# Fitting a nanobody to a charged, polar surface

A surface rich in lysine, arginine and threonine poses a chemical problem: covering its polar groups strips away their water, and a binder has to offer something in exchange. The target here, a primase-like DNA-binding domain-containing protein from Bacillota, presented such a surface across helices and neighboring strands. The binder was a nanobody (VHH). Nothing was made or tested in a laboratory, so all structures and binding effects below are predictions.

Target sequence: MTLPDSVKTATEAYKRDSDKIALFFEDALEESPNSEVRTSEVYARYQRWCSANGCYSENARNFKQALTAIARVERKRPRSGGGMTTMLIGYKLTEEEFLLI

Starting nanobody: QVQLVETGGGLVQPGGSLKLSCAASGSISSIDEVGWYRQAPGKQRELVATMVLKYPTISEDSVKGRFTISRDNAKNTVYLQMNSLKPEDTAVYYCNAGDLLDDDNEYWGQGTQVTVSS

Computed backbone of the complex, before any changes:
Amino acid sequence: MTLPDSVKTATEAYKRDSDKIALFFEDALEESPNSEVRTSEVYARYQRWCSANGCYSENARNFKQALTAIARVERKRPRSGGGMTTMLIGYKLTEEEFLLI
Amino acid sequence: QVQLVETGGGLVQPGGSLKLSCAASGSISSIDEVGWYRQAPGKQRELVATMVLKYPTISEDSVKGRFTISRDNAKNTVYLQMNSLKPEDTAVYYCNAGDLLDDDNEYWGQGTQVTVSS
């Protein structure tokens, strides 16, 4: 039994998005046990990264799944202050280069 | 665009159990994060439990081991199973749903009263 072409095409698109997201995580996230960062900030950084690399960031569902696969994601009050928000636990964003050459 | 309705509250004696339901309508398949909050008289609303995609978290230490959050995507319904209930669990319980990447995309139910009294 073979998979329909539409299923194979969707599977290939998911795999390409996952590879792109993994590259972003490697570049932009650093594991740090006492750190936390807003998931909205991670996603905004990803959108800028995609724009800088000439690609789209339009499959947010794959990004959400990849994010929750690498770490705990919790709704809480950030240690840095402010109201309740969603945090990626045990990670921090690296310094953003802003396309510095 | 998402409507949330809580059911399952009521009066129960200490040590009893209740199962709260939060039925969602609209674009529920795009909702990443669901949660249960509670507000006792004279207190601020507090987070009890969340589920981000398929990963549950119990946020309130006093309910760990007694409460369980779950989700049935086929019924577009989120549950809070509450066991070994205590008088201090008395509150209005609210369902919340949102987008884990956008804090501004958030929905609340009307609440359901839970009263634990003997």

Residues are numbered sequentially along each chain, without an antibody numbering scheme. Every mutation was in the nanobody, mostly in its three binding loops, CDR1 to CDR3. Each trial was built on and compared with the reference, the best design up to that point.

## Trial 1: E33R and L101T

In CDR1, E33 lay against target R75 and hydrogen-bonded to T86. In CDR3, L101 packed on target T39, Y43, F63 and K64. The variant was far inferior by the score, and no reliable pose emerged. Arginine may have repelled R75, while threonine offered less nonpolar surface than leucine; either could have been responsible.

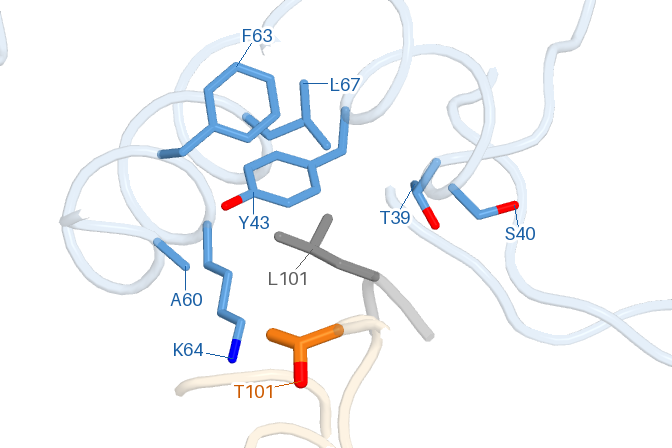
L101T overlaid on the earlier pose near Y43, F63 and K64, with the old side chain gray, the new one orange and target residues blue. Each close-up shows one of several predicted models, with close polar atoms joined by dashes; the text follows the consensus of the predictions, so the two can differ.

## Trial 2: T57K, D99V and D103W

T57 in CDR2 had no stable partner. In CDR3, D99 formed a salt bridge with target K64, and D103 hydrogen-bonded to T85. By the score, this combination proved much inferior, and its placement was uncertain. Trading two acids for hydrophobic residues plausibly left polar target groups unsatisfied.

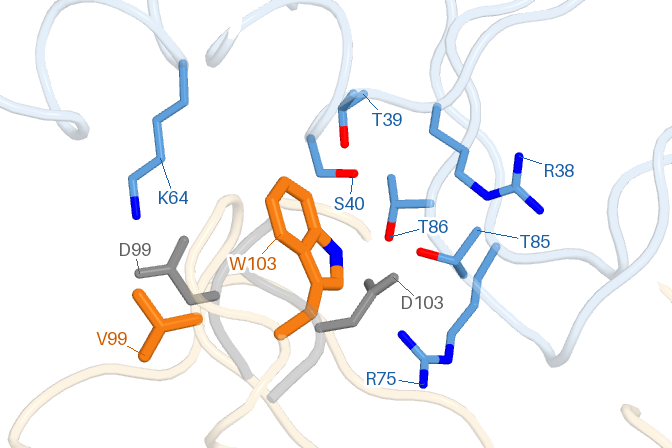
D103W and D99V with target R38, K64, R75 and T85.

## Trial 3: Y55V, S59I and L100I

Y55 and S59 in CDR2 made no lasting contact. L100 in CDR3 packed on target K64 and made a backbone hydrogen bond to T39. The score was essentially level, so the reference stayed. I100 kept both contacts and added target T86, while L101 exchanged T39 for A60. V55 and I59 remained unengaged, and the modest repacking apparently brought no net benefit.

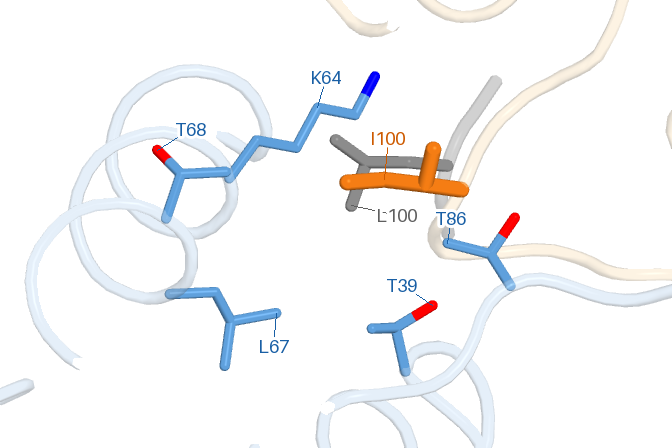
L100I among target T39, K64 and T86.

## Trial 4: D32W, V52Y and D103S

D32 in CDR1 packed on target K64 and paired with its charge. V52 in CDR2 only grazed target T68 and V73, and D103 bonded to T85. The result was markedly inferior by the score, with no dependable pose. Losing the salt bridge was one possible cause, and crowding by two new aromatic rings another.

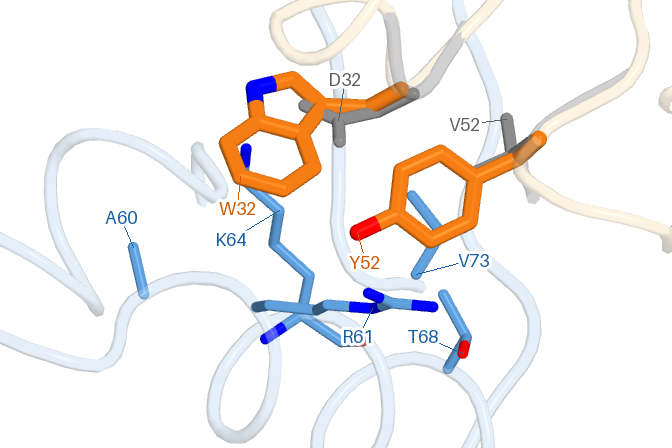
D32W and V52Y overlaid on the earlier pose near target K64, T68 and V73.

## Trial 5: D32Y, L53F and Y55R

D32 was paired with target K64, L53 in CDR2 rested on the helix at K64, Q65 and T68, and Y55 was free. The score rated this variant far inferior, and the model could not settle on a position for it. Two of K64's partners had changed at once, which may have undermined the fit along that helix.

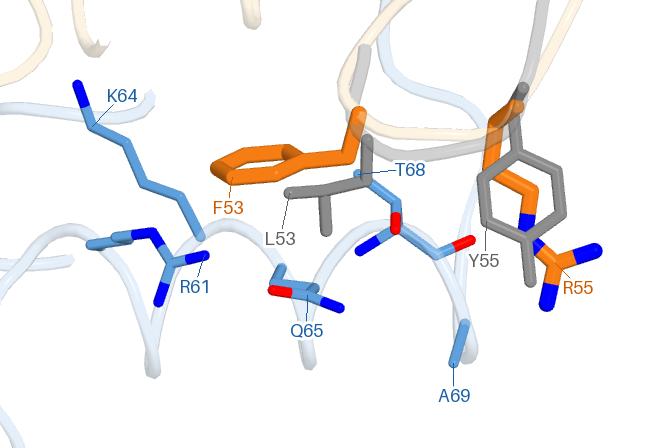
L53F and Y55R beside target K64, Q65 and T68.

## Trial 6: E33G, L53Y and L101I

E33 contacted target R75 and T86, while L53 and L101 both touched K64 and its helical neighbors. Changing all three gave a greatly inferior score and an unreliable pose. Glycine removed a side chain, tyrosine added bulk, and isoleucine moved leucine's branch nearer the backbone. Any of these could have spoiled the packing.

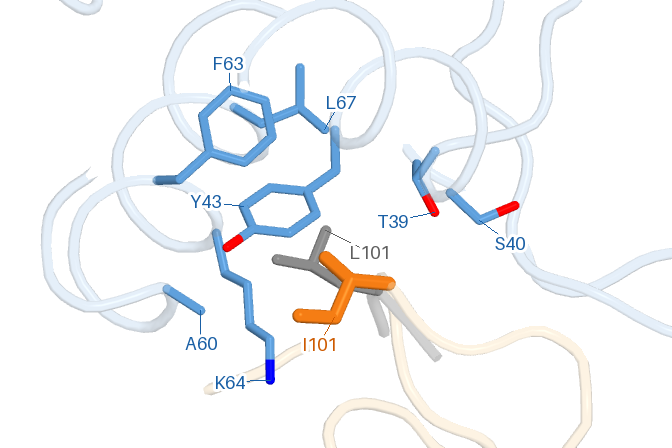
L101I near target T39, Y43, F63 and K64.

## Trial 7: V52E, L53Y and D99Y

V52 brushed target T68 and V73, L53 lay along the helix, and D99 paired with K64. This design was far inferior by the score and could not be placed with confidence. It may have suffered from moving negative charge away from K64 and toward the nonpolar V73, or from the larger ring at position 53.

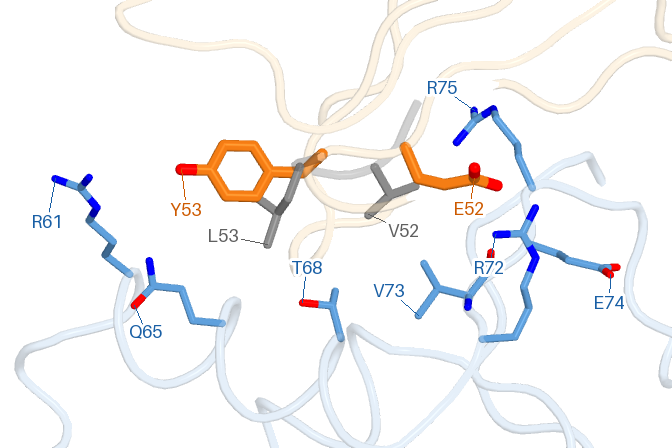
L53Y and V52E with target Q65, T68, V73 and E74.

## Trial 8: D32G and V52I

D32 supplied packing and a salt bridge to target K64, whereas V52 hardly reached T68 and V73. The pair scored as much inferior, without a trustworthy pose. Isoleucine added just one carbon, so the likelier cause was glycine, which removed the charge and could have loosened CDR1.

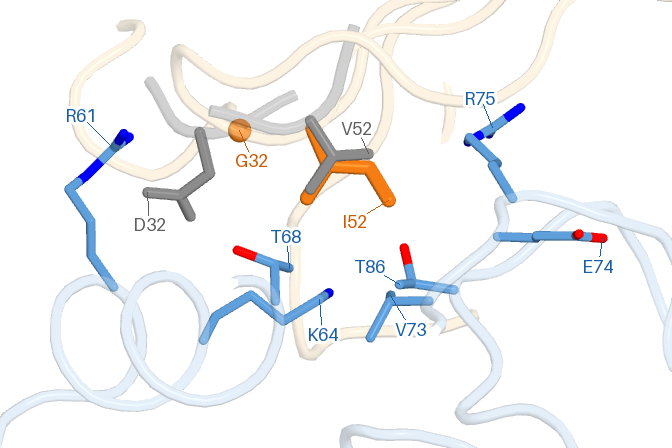
V52I and D32G near target K64, T68 and V73.

## Trial 9: D32G, V52I and E106N

The same two mutations were joined by one at E106 in CDR3, which had formed a salt bridge with target R75. Again the score was far inferior and the pose unresolved. Since the pair had fared badly already, this revealed little about the value of E106 itself.

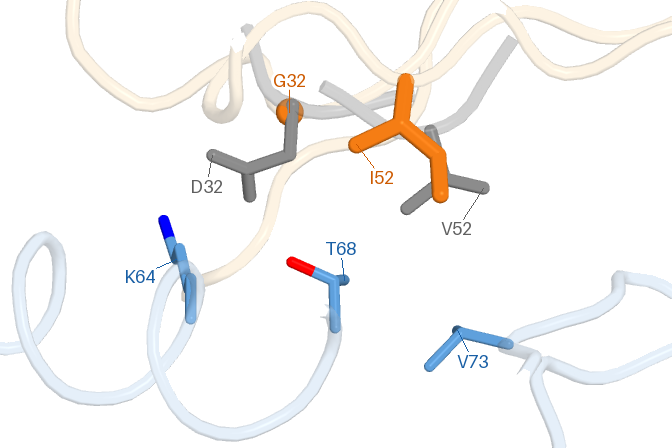
V52I and D32G overlaid on the earlier pose beside target K64, T68 and V73.

## Trial 10: S30K, L53Y and S59V

S30 in CDR1 lightly touched target K64, L53 packed on K64, Q65 and T68, and S59 had no partner. A substantially inferior score followed, with no credible placement. Lysine may have repelled K64. An aromatic residue at position 53 had also appeared repeatedly in poor variants, though never alone.

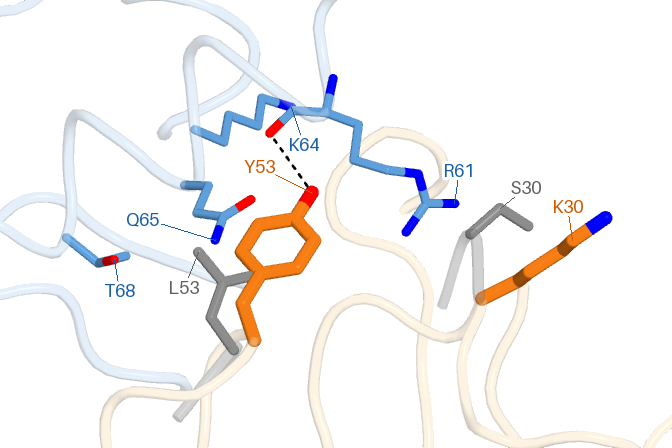
L53Y and S30K with target R61, K64, Q65 and T68.

## Trial 11: L101Q and D103N

L101 covered the target patch around Y43 and F63, and D103 bonded to T85. The two amides left the design far inferior by the score, its pose in doubt. Glutamine was probably a poor match for aromatic neighbors, although the loss of D103's charge could also have mattered.

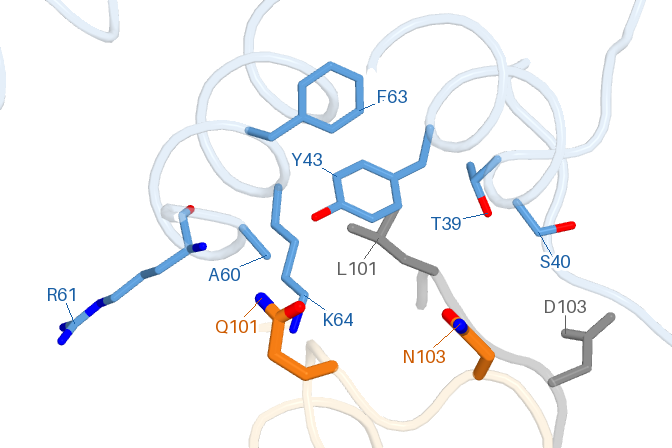
L101Q and D103N overlaid on the earlier pose near target S40, Y43 and F63.

## Trial 12: E33Q, Y55R and L100M

E33 touched target R75 and bonded to T86, Y55 was unengaged, and L100 contacted T39 and K64. This variant was superior by the score and became the reference, carrying all three mutations forward.

M100 kept the backbone hydrogen bond and K64 packing and also reached target T86. Q33 still lay on R75 but lost the T86 bond, and R55 grazed T68. Binder T50 gained packing on R75, while framework Y37 lost its hydrogen bond to that arginine. Flexible methionine may have fitted well, but I100 had also reached T86 without a gain, so that contact alone did not explain the result.

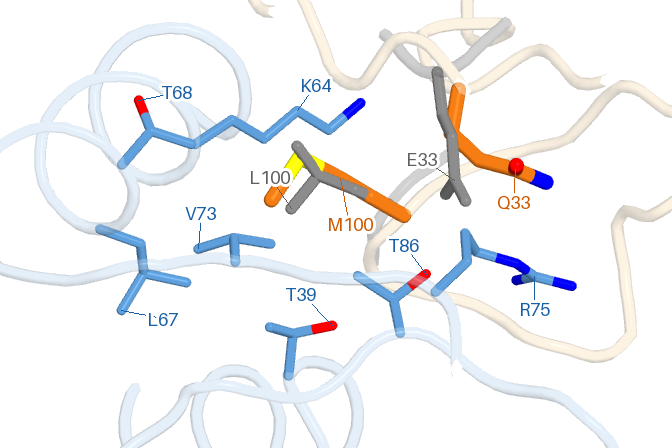
L100M and E33Q among target T39, K64, R75 and T86.

## Trial 13: N96A, D99I and L101M

In CDR3, N96 skimmed target R75, D99 paired with K64, and L101 packed on T39, Y43, F63 and K64. The score judged the variant far inferior.

M101 retained all of leucine's partners, but I99 scarcely touched K64, A96 lost contact, and binder L53 came off T68. New bonds from D103 to target R38 and S40 did not compensate. The missing salt bridge at position 99 was the likeliest cost, consistent with the earlier valine and tyrosine variants.

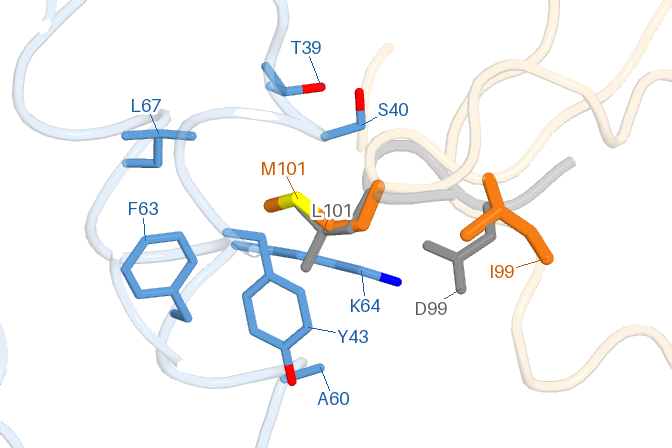
L101M and D99I near target Y43, F63 and K64.

## Trial 14: S30T and D103E

S30 was barely in reach of target K64, and D103 bonded to T85. Neither superior nor inferior by the score, this variant was not kept. T30 made a backbone hydrogen bond to K64, and binder Y37 regained its bond to R75. The longer E103 kept T85, engaged S40 and formed a salt bridge with R38. These additions may have only repaid the cost of displacing water.

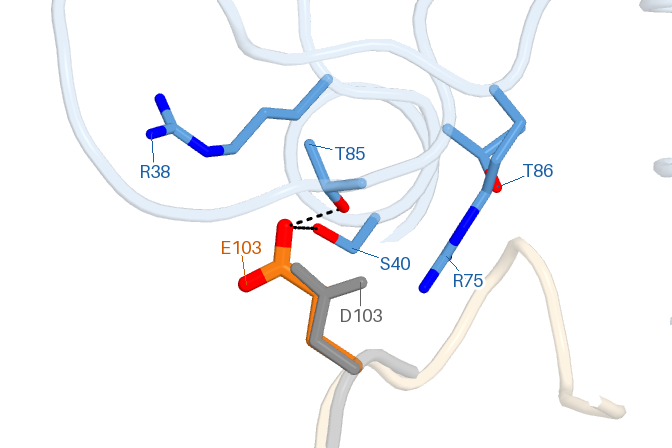
D103E with target R38, S40 and T85.

## Trial 15: D32E, L101P and D103S

D32 paired with target K64, L101 sat against Y43 and F63, and D103 bonded to T85. The outcome was a far inferior score and no convincing pose. Proline could have distorted CDR3 and serine removed a charge, so the trial could not show whether glutamate was acceptable at position 32.

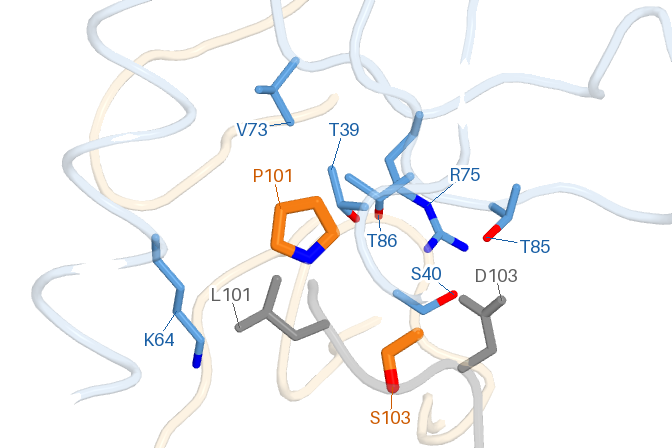
L101P and D103S overlaid on the earlier pose near target T39, K64 and T85.

## Trial 16: Q33F and V52I

Q33 lay against target R75, and V52 made only glancing contact with T68 and V73. The score found this pair superior, and both entered the new reference.

F33 stayed on R75, while I52 packed along the target strand at V73, E74 and R75. Its extra carbon probably closed a gap, though phenylalanine may have contributed. In hindsight, this strengthened the case against D32G in trials 8 and 9.

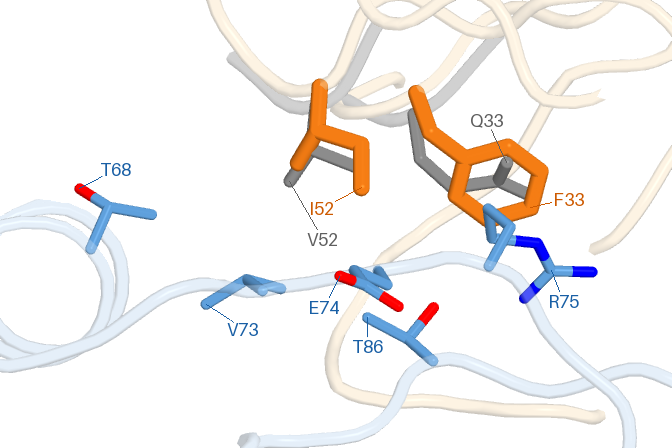
V52I and Q33F against target V73, E74 and R75.

## Trial 17: R55N and D102N

R55 had no steady partner in this reference, and D102 in CDR3 just touched target S40. By the score, the variant was much inferior.

N55 hydrogen-bonded to target Q65 and T68, and N102 lost contact. The pose shifted: binder D32 left K64 for R61, and Y37 lost packing on M84. The new hydrogen bonds may have favored a position that sacrificed the more useful D32–K64 pair.

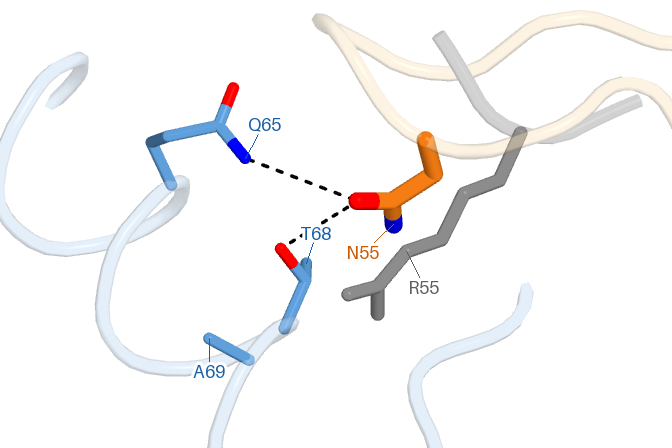
R55N beside target Q65, T68 and A69.

## Trial 18: F33Q, T57K and G98A

F33 packed on target R75, while T57 in CDR2 and G98 in CDR3 had no lasting contacts. The combination came out superior by the score, and the reference took on all three.

K57 formed a salt bridge with target E74, the restored Q33 bonded to T86, and A98 brushed R75. Binder S30 gained a backbone hydrogen bond to K64. M100 added a backbone-to-backbone bond with S40 and packing on T39, which L101 gave up. The new charge pair and a stiffer CDR3 were both plausible reasons. T57K's poor showing in trial 2 therefore probably reflected its companions.

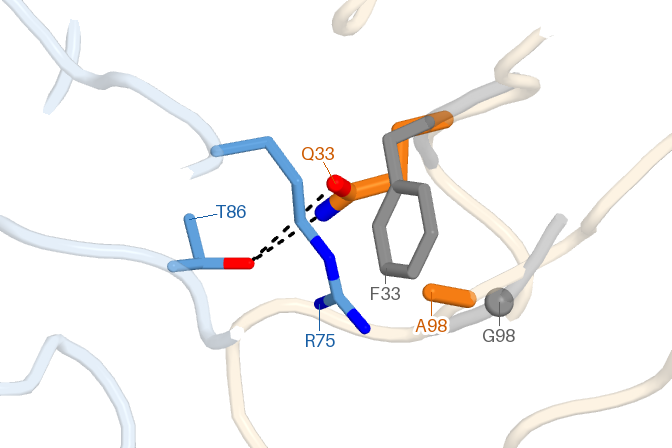
F33Q and G98A near target R75 and T86.

## Trial 19: S30N, L101I and D102F

S30 made a backbone hydrogen bond to target K64, L101 packed on Y43, A60, F63 and K64, and D102 grazed S40. This set was far inferior by the score and was dropped.

N30 lost contact. I101 touched T39, Y43 and K64 but missed F63 and A60, while F102 settled on Y43 and A60. M100 moved toward target L67 and T68, losing T39, T86 and its backbone bond with S40. The added hydrophobic bulk seemed to have displaced a loop that already fitted.

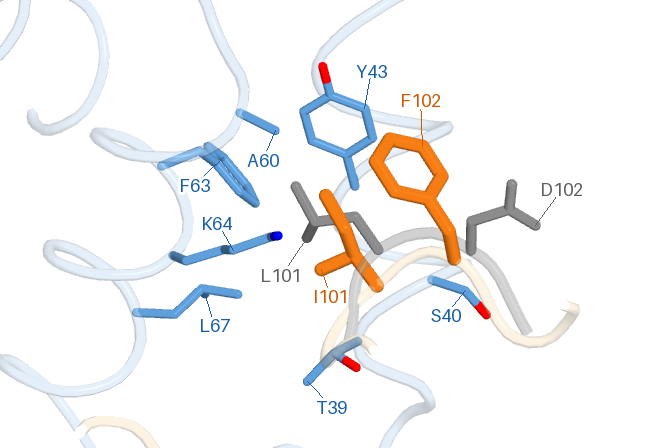
L101I and D102F around target Y43, A60, F63 and K64.

## What this target wants from a binder

The best design came from trial 18 and differed from the start by E33Q, V52I, Y55R, T57K, G98A and L100M. It was far superior to the start by the score, with a confidently predicted interface.

Final nanobody: QVQLVETGGGLVQPGGSLKLSCAASGSISSIDQVGWYRQAPGKQRELVATMILKRPKISEDSVKGRFTISRDNAKNTVYLQMNSLKPEDTAVYYCNAADMLDDDNEYWGQGTQVTVSS

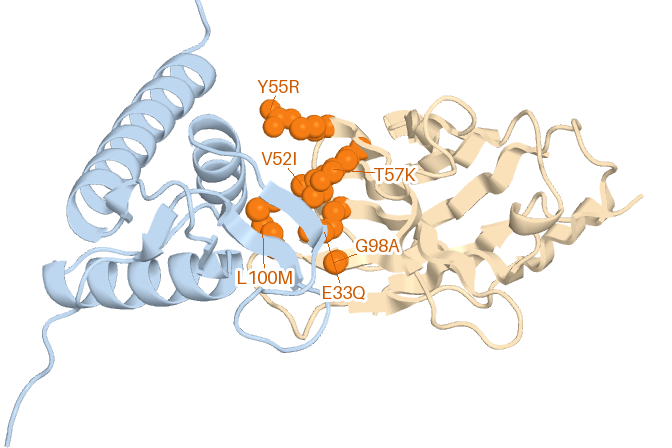
The final complex, with the target pale blue, the binder pale orange and side chains that differ from the start as orange spheres.

The predictions favored surrounding target K64 with acids at binder positions 32 and 99 to meet its charge, and aliphatic residues at 53, 100 and 101 to cover its hydrocarbon stem. Leucine remained the choice at 53 and at 101, where it also reached target Y43 and F63. Methionine at 100 combined packing with backbone bonds to T39 and S40.

Along the target strands, the favored design placed I52 on V73 and E74, K57 opposite E74, and E106 and framework L47 against R75. Position 33 accommodated glutamate, glutamine or phenylalanine, with the final glutamine bonding to T86. At 103, near T85 and S40, either acid served.

The predictions argued against removing the acids around K64, putting aromatics at 53, or making 101 polar or branched near its backbone. Because mutations always came in groups, these remained inferences from patterns. Extra contacts did not by themselves improve predicted binding, and those that came with a displaced loop or a shifted pose accompanied large losses.